# Side-chain changes in a minibinder against an IPExxxVDY family protein

The target was an IPExxxVDY family protein from Crocinitomicaceae.

Target sequence: MAKHTLKLEDDFDFDLIGLCSHHSDYRLCWALNEYLELELRKSDEPYMVSGKKGEIISSHSFYEWIDEENMANYFLIKNKNNSQYLIPEKAQIDYFLVIQESGIVEIDDFLTRMKEISSILTAFIFDPHDLKSSNKLIF

Starting binder: MEESKEERRERERRERREQVIKDFRPKLKRKLKHLANNIGKMTDISVEQYIRYILRGIIIFVAAMRKQ

Co-folded model of the target and the binder:
Amino acid sequence: MAKHTLKLEDDFDFDLIGLCSHHSDYRLCWALNEYLELELRKSDEPYMVSGKKGEIISSHSFYEWIDEENMANYFLIKNKNNSQYLIPEKAQIDYFLVIQESGIVEIDDFLTRMKEISSILTAFIFDPHDLKSSNKLIF
Amino acid sequence: MEESKEERRERERRERREQVIKDFRPKLKRKLKHLANNIGKMTDISVEQYIRYILRGIIIFVAAMRKQ
């Protein structure tokens, strides 16, 4: 039923930051941890995108941190993998930082601090409700 | 007198923990219902990824309960 598919969109209770950087994922992860005091680590399991038949279409490595003190979960994922885009409508974005349960996290301050990191060319805040592919960012 | 920055952060953390605890059961019920209704037809994410999504919510709930 079409409404059940749309209910996954109702769980967009995360903040979404797009990052432009020429650096590899591990170098960007290191910079974010160092300068923003995060504890991102590469996930042991990839993020898996599936098709309509349940087949795995693509698999994406990502970094994660569960910040139990502030009740926030952080995820860093590269937008492009082997010529496939996770979020194709934002092909100019190299990485997404997803912050779940972010009520105390001051996103504008995060963005300002990110723009001061030399490995980050620029950063944007996106409203997940404005993206077609936001249901591919359910971590 | 005005609340200090440190006191505001502590109050906000406490309020967030209370909200996490309050919201947990209905959020979990919705996620389990979505999984049950869609297990044979999930698209864009795998069943395994959706289960990890559920588990991450549980981890945060447990953390909130321990600090209560």

All structures, and the effect of every change on binding, were computed rather than measured.

## Trial 1: S46→E

Binder S46, in helix 2, only grazed target S50. Glutamate was predicted to be helpful, and this variant became the incumbent. E46 hydrogen-bonded to target H4, probably thanks to its longer reach, while binder T43 and I45 settled against target S50.

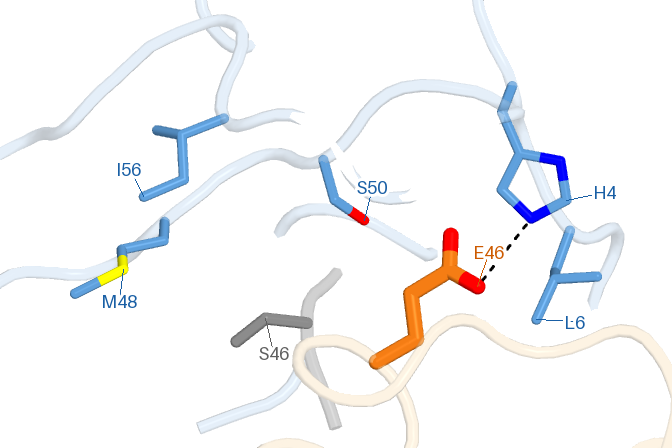
S46→E near target H4, L6 and S50, with the old side chain gray, the new one orange and target residues blue. The close-ups each come from a single predicted structure, whose polar contacts are dashed; only those that persist from model to model count as bonds in the text.

## Trial 2: K31→Y

In helix 1, binder K31 formed a salt bridge with target D13. The variant was predicted to bind worse. Tyrosine lay against target L8 and D11 and hydrogen-bonded to the latter, but that apparently did not repay the lost charge pair.

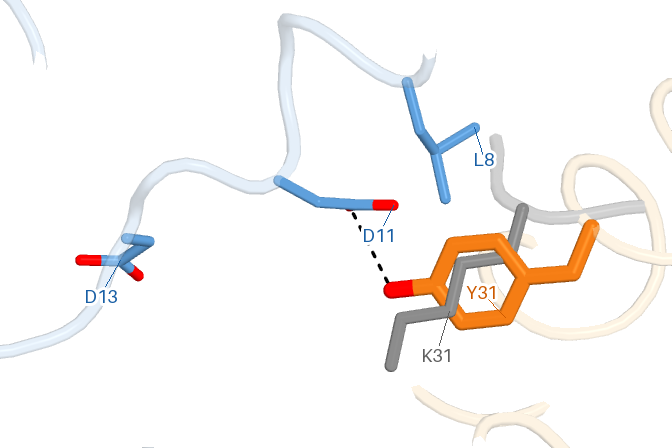
K31→Y with target L8, D11 and D13.

## Trial 3: Q49→L and I60→T

In helix 2, Q49 touched target Y47 and hydrogen-bonded to the target's M48 backbone, while I60 rested on target M71 and N73. Predicted affinity was lower. L49 retained only target Y47, and T60 only target M71. Leucine's inability to form a side-chain hydrogen bond or threonine's smaller nonpolar surface could have been responsible.

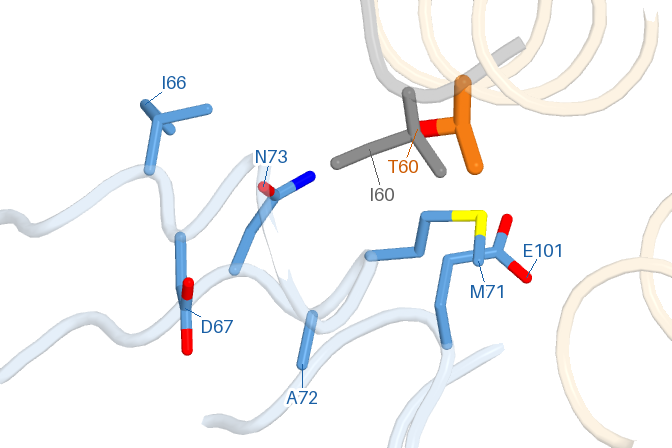
I60→T with target I66, M71 and N73.

## Trial 4: I45→K and E46→L

Binder I45 nestled among target strand residues M48, S50 and I56, and E46 bonded to target H4. Together the changes were predicted to be harmful. Neither new residue held a steady contact, and binder T43 let go of target S50 and G54. A charge probably suited the largely nonpolar patch poorly, and leucine could not replace the hydrogen bond.

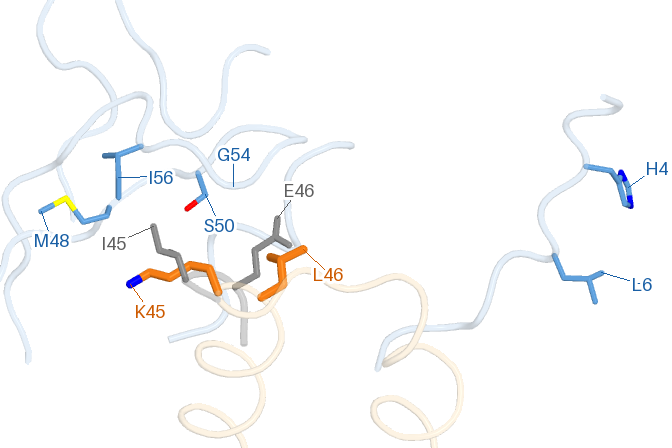
I45→K and E46→L with target H4, M48, S50 and I56.

## Trial 5: R16→Y and A63→P

R16, in helix 1, lay against target M71, E101 and I104 and bonded to the backbone at the first two. A63, in helix 2, touched target E68. The pair was predicted to be strongly deleterious. No reliable bound arrangement emerged, so there were no contacts to interpret, though proline may have disrupted the helix and tyrosine could hardly mimic arginine.

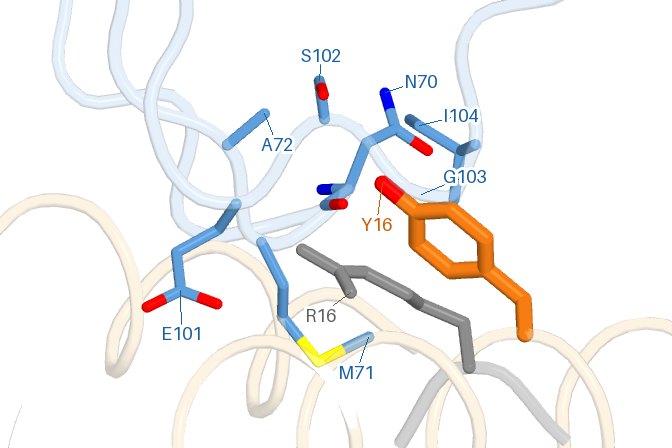
R16→Y laid onto the incumbent's pose, near target M71, E101 and I104.

## Trial 6: R52→M and Y53→R

In helix 2, R52 brushed target F139, while Y53 touched target D13, Q100 and I138 and hydrogen-bonded to the aspartate. Predicted affinity fell. M52 found no lasting partner, and R53 made a salt bridge to target D13 and engaged target F139, which binder R56 no longer rested on. The new arginine may have displaced its neighbor.

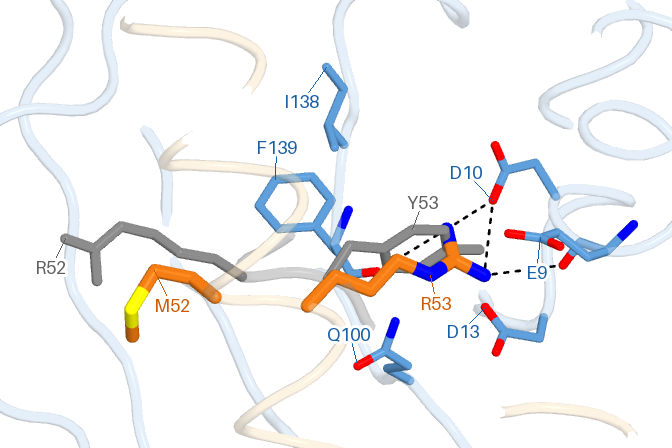
R52→M and Y53→R with target D13, Q100, I138 and F139.

## Trial 7: Y50→L and A64→L

Helix 2 residues Y50 and A64 lightly touched target I138 and M71, respectively. The leucines were predicted to be harmful. L50 leaned on target I138 and L64 on target M71 and S102, but the binder shifted and its R16 left target M71. The added local packing seemingly cost the overall fit.

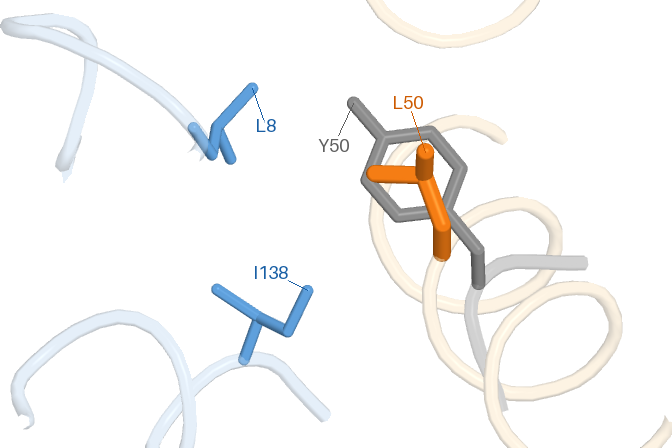
Y50→L with target L8 and I138.

## Trial 8: R16→A and R56→L

Binder R16 held the target backbone at M71 and E101. R56, in helix 2, paired with target E64 and lay against target F75 and F139. This variant was predicted to bind far worse and could not be placed with confidence. Removing both arginines plausibly cost attraction to an acidic surface, but their shares could not be separated.

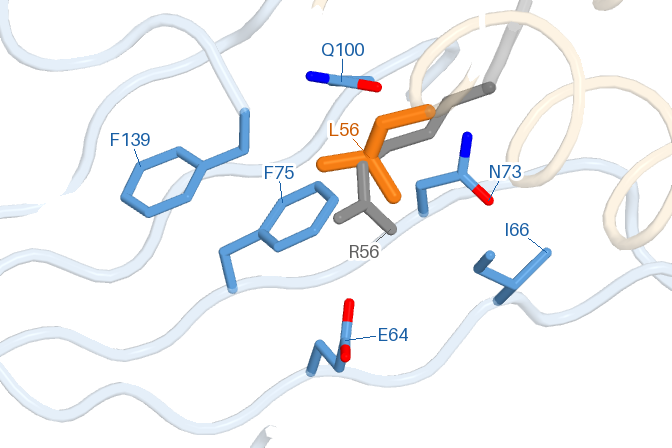
R56→L laid onto the incumbent's pose, near target E64, F75 and F139.

## Trial 9: K27→R and Q68→H

K27, in helix 1, formed a salt bridge with target E101, whereas the binder's terminal Q68 had no steady partner. The changes were predicted to be deleterious. R27 touched target D13 without making that bridge, H68 stayed free, and binder R16 and V20 lost packing against target M71. Side-chain shape may have mattered as well as charge.

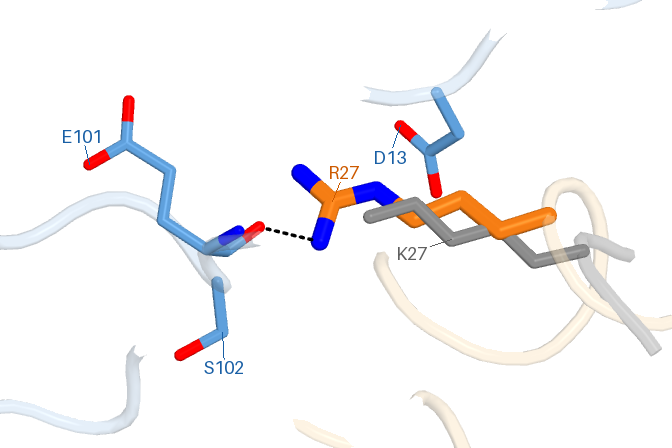
K27→R with target D13, E101 and S102.

## Trial 10: I45→E and E46→Q

Binder I45 covered target M48, S50 and I56, beside the bond from binder E46 to target H4. Predicted affinity was far lower. The modelled complex was too uncertain to read, though burying a carboxylate against methionine and isoleucine would likely have been costly.

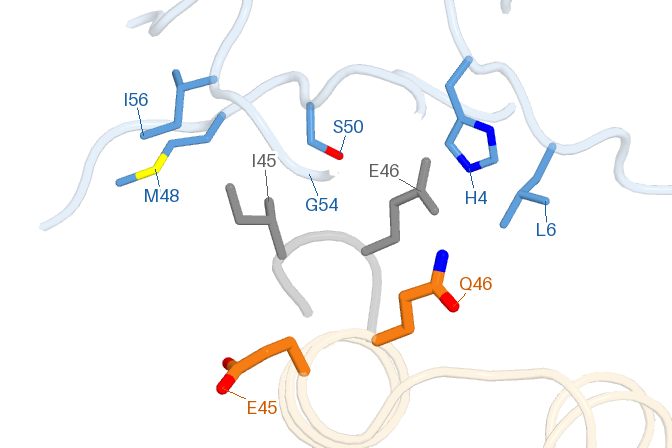
I45→E and E46→Q laid onto the incumbent's pose, near target H4, M48, S50 and I56.

## Trial 11: Q49→E and A63→I

Binder Q49 contacted target Y47 and the M48 backbone next to it, and A63 met target E68. The variant was predicted to bind worse. I63 additionally reached target M71, while E49 stayed on target Y47 but lost the backbone bond. Leucine had lost it too, suggesting a role for glutamine's amide, although neither replacement was tried alone.

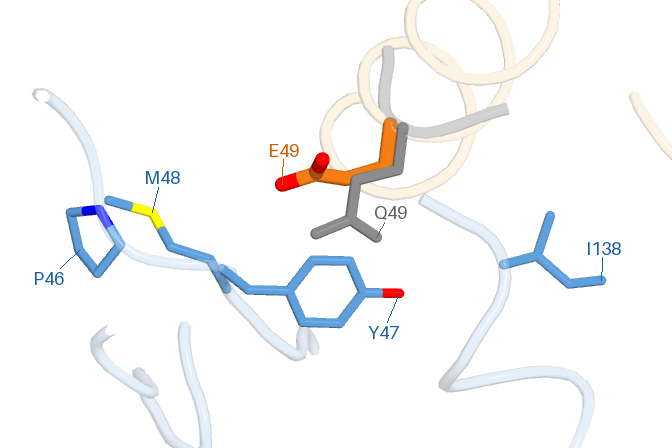
Q49→E with target Y47, M48 and I138.

## Trial 12: K27→Q and R56→Y

Binder K27 and R56 formed salt bridges with target E101 and E64, respectively. Replacing both was predicted to be very harmful. The binder moved, with Q27 only skimming target D13 and E101. Y56 hydrogen-bonded to target E64 and touched target I66 and F75, but neutral groups were apparently poor substitutes for the charges.

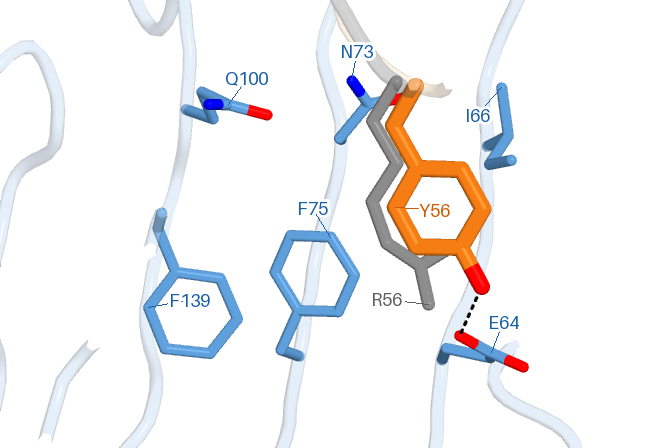
R56→Y with target E64, I66, F75 and F139.

## Trial 13: H34→Y and I60→E

H34, in helix 1, rested on target L8, and I60 on target M71 and N73. Predicted affinity dropped steeply. Y34 scarcely reached target D10 and N135. E60 stayed on target M71 and bonded to target N73, but binder R16 lost its hold on target M71. A charge beside the methionine, the lost leucine contact or both may have been to blame.

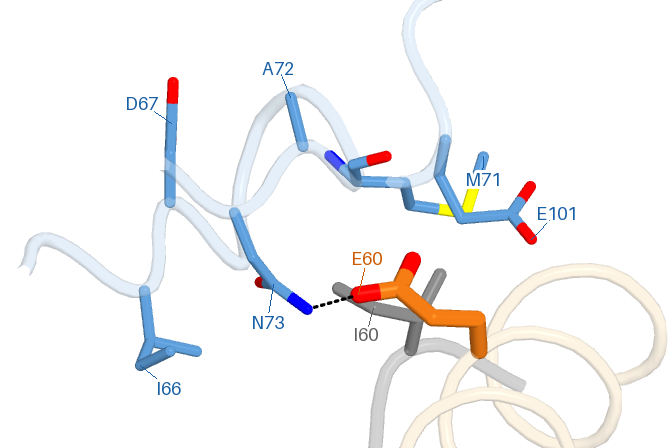
I60→E with target I66, M71 and N73.

## Trial 14: V20→D

V20, in helix 1, sat against target M71. Aspartate was predicted to be deleterious. It hydrogen-bonded to target S102 instead, and binder R16 also came away from target M71. As a lone change, it suggested that nonpolar cover for this methionine was worth more than a new polar contact.

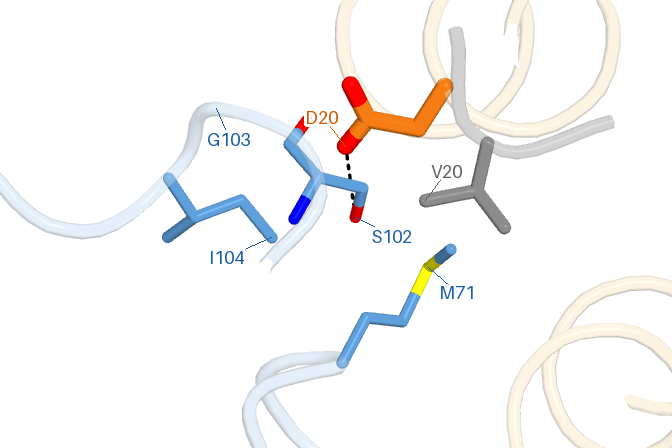
V20→D with target M71 and S102.

## Trial 15: R30→V and I45→G

R30, in helix 1, bonded to the backbone of target D11, and I45 lay on target M48, S50 and I56. The variant was predicted to bind much worse. V30 touched target D11, G45 held nothing, and the binder shifted. Glycine probably left the nonpolar patch bare and may have loosened helix 2, though valine could have contributed.

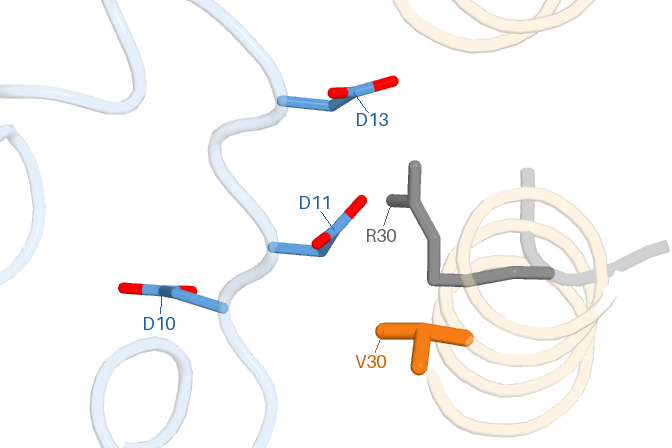
R30→V with target D10, D11 and D13.

## Trial 16: M42→V and E48→R

M42, in the loop between the helices, touched target L6, while E48, in helix 2, had no stable partner. The pair was predicted to be beneficial and joined E46 in the incumbent. V42 contacted target H4 and L6, and binder H34 bonded to the backbone of target K7. R48 made no steady contact, so any benefit from it may have come from longer-range attraction to the acidic target.

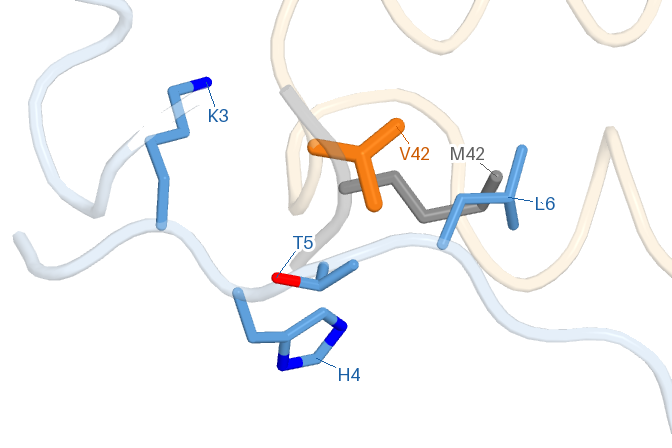
M42→V with target H4 and L6.

## Trial 17: Y50→Q

In the new incumbent, binder Y50 spanned target L6 and I138. This single change was predicted to be strongly harmful. Q50 kept only target L6, and binder G40 and E46 lost hydrogen bonds to the target's N-terminal segment. The large ring probably tied these separate parts of the site together.

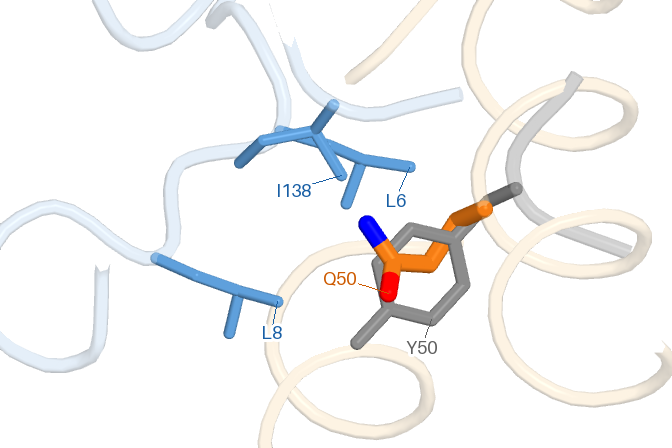
Y50→Q with target L6, L8 and I138.

## Trial 18: K27→Y and A64→I

Binder K27 paired with target E101, and A64 fitted against target M71. Predicted affinity was much lower. No trustworthy pose remained to explain why, but a lost salt bridge and crowding at the methionine were both plausible.

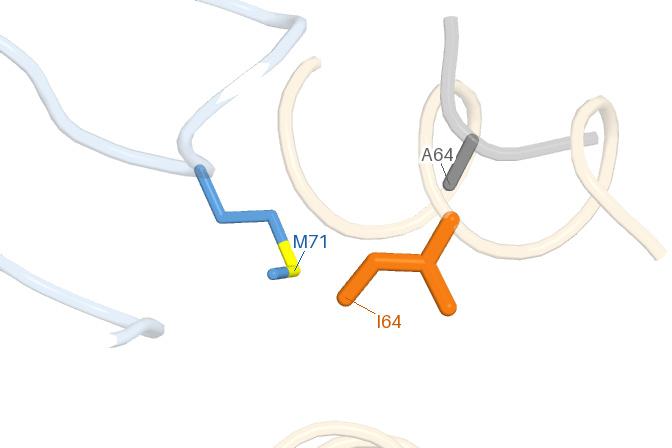
A64→I with target M71.

## Trial 19: H34→A and V42→M

Binder H34 bonded to the target's K7 backbone and touched target E9, while V42 met target H4 and L6. The variant was predicted to bind better and became the incumbent. A34 only grazed target L8, but the restored M42 covered target L6 and L8. Binder N38 also reached target L8, and binder K27 and R30 gained salt bridges to target D13 and E9, respectively. The smaller alanine may have let this target loop settle differently, though neither change was isolated.

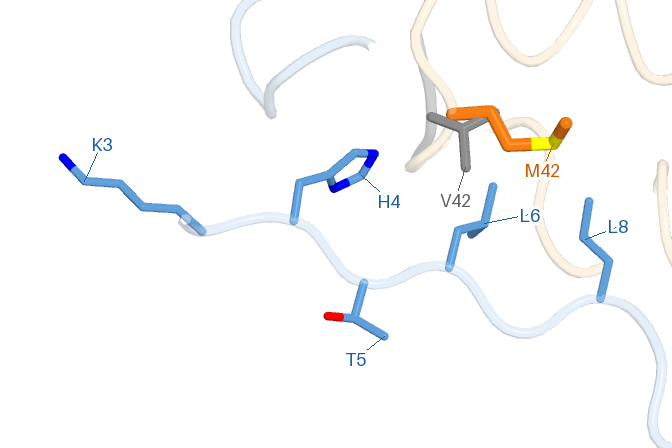
V42→M with target H4, L6 and L8.

## The design with H34→A, S46→E and E48→R

The variant from trial 19 was the best overall and was predicted to bind far better than the start.

Final binder: MEESKEERRERERRERREQVIKDFRPKLKRKLKALANNIGKMTDIEVRQYIRYILRGIIIFVAAMRKQ

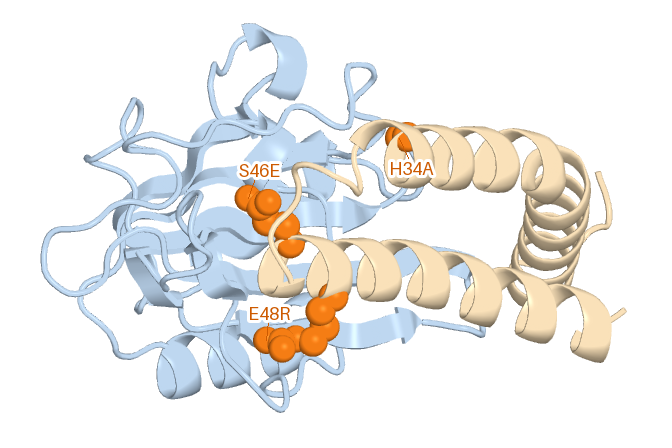
The final complex, with the target pale blue, the binder pale orange and side chains that differ from the start as orange spheres.

## What the predictions favored

The predictions favored nonpolar side chains on the target's strands: binder I45 against target M48 and I56, and binder V20, I60 and a small A64 around target M71. Along the target's N-terminal loop, they favored tyrosine at binder position 50 and glutamate at 46, both supported by single changes, with a nonpolar residue at 42.

Positive charges on the binder complemented this packing. In the final model, binder R56 paired with target E64, K27 with target D13 and E101, R30 with target E9, and R48 and R52 with target E45. The favored designs also kept binder R16, Q49 and Y53, although these were only ever changed alongside another position. R16 ended up bonded to the backbone of target N70, so its earlier partners did not appear essential.

The changes to avoid, on these predictions, were charges at binder positions 20, 45 and 60, loss of the ring at 50, loss of positive charge at 16, 27, 31 or 56, extra bulk at 64, and proline or glycine in helix 2. Most of those warnings came from paired changes, so the firmest were against V20→D, K31→Y and Y50→Q.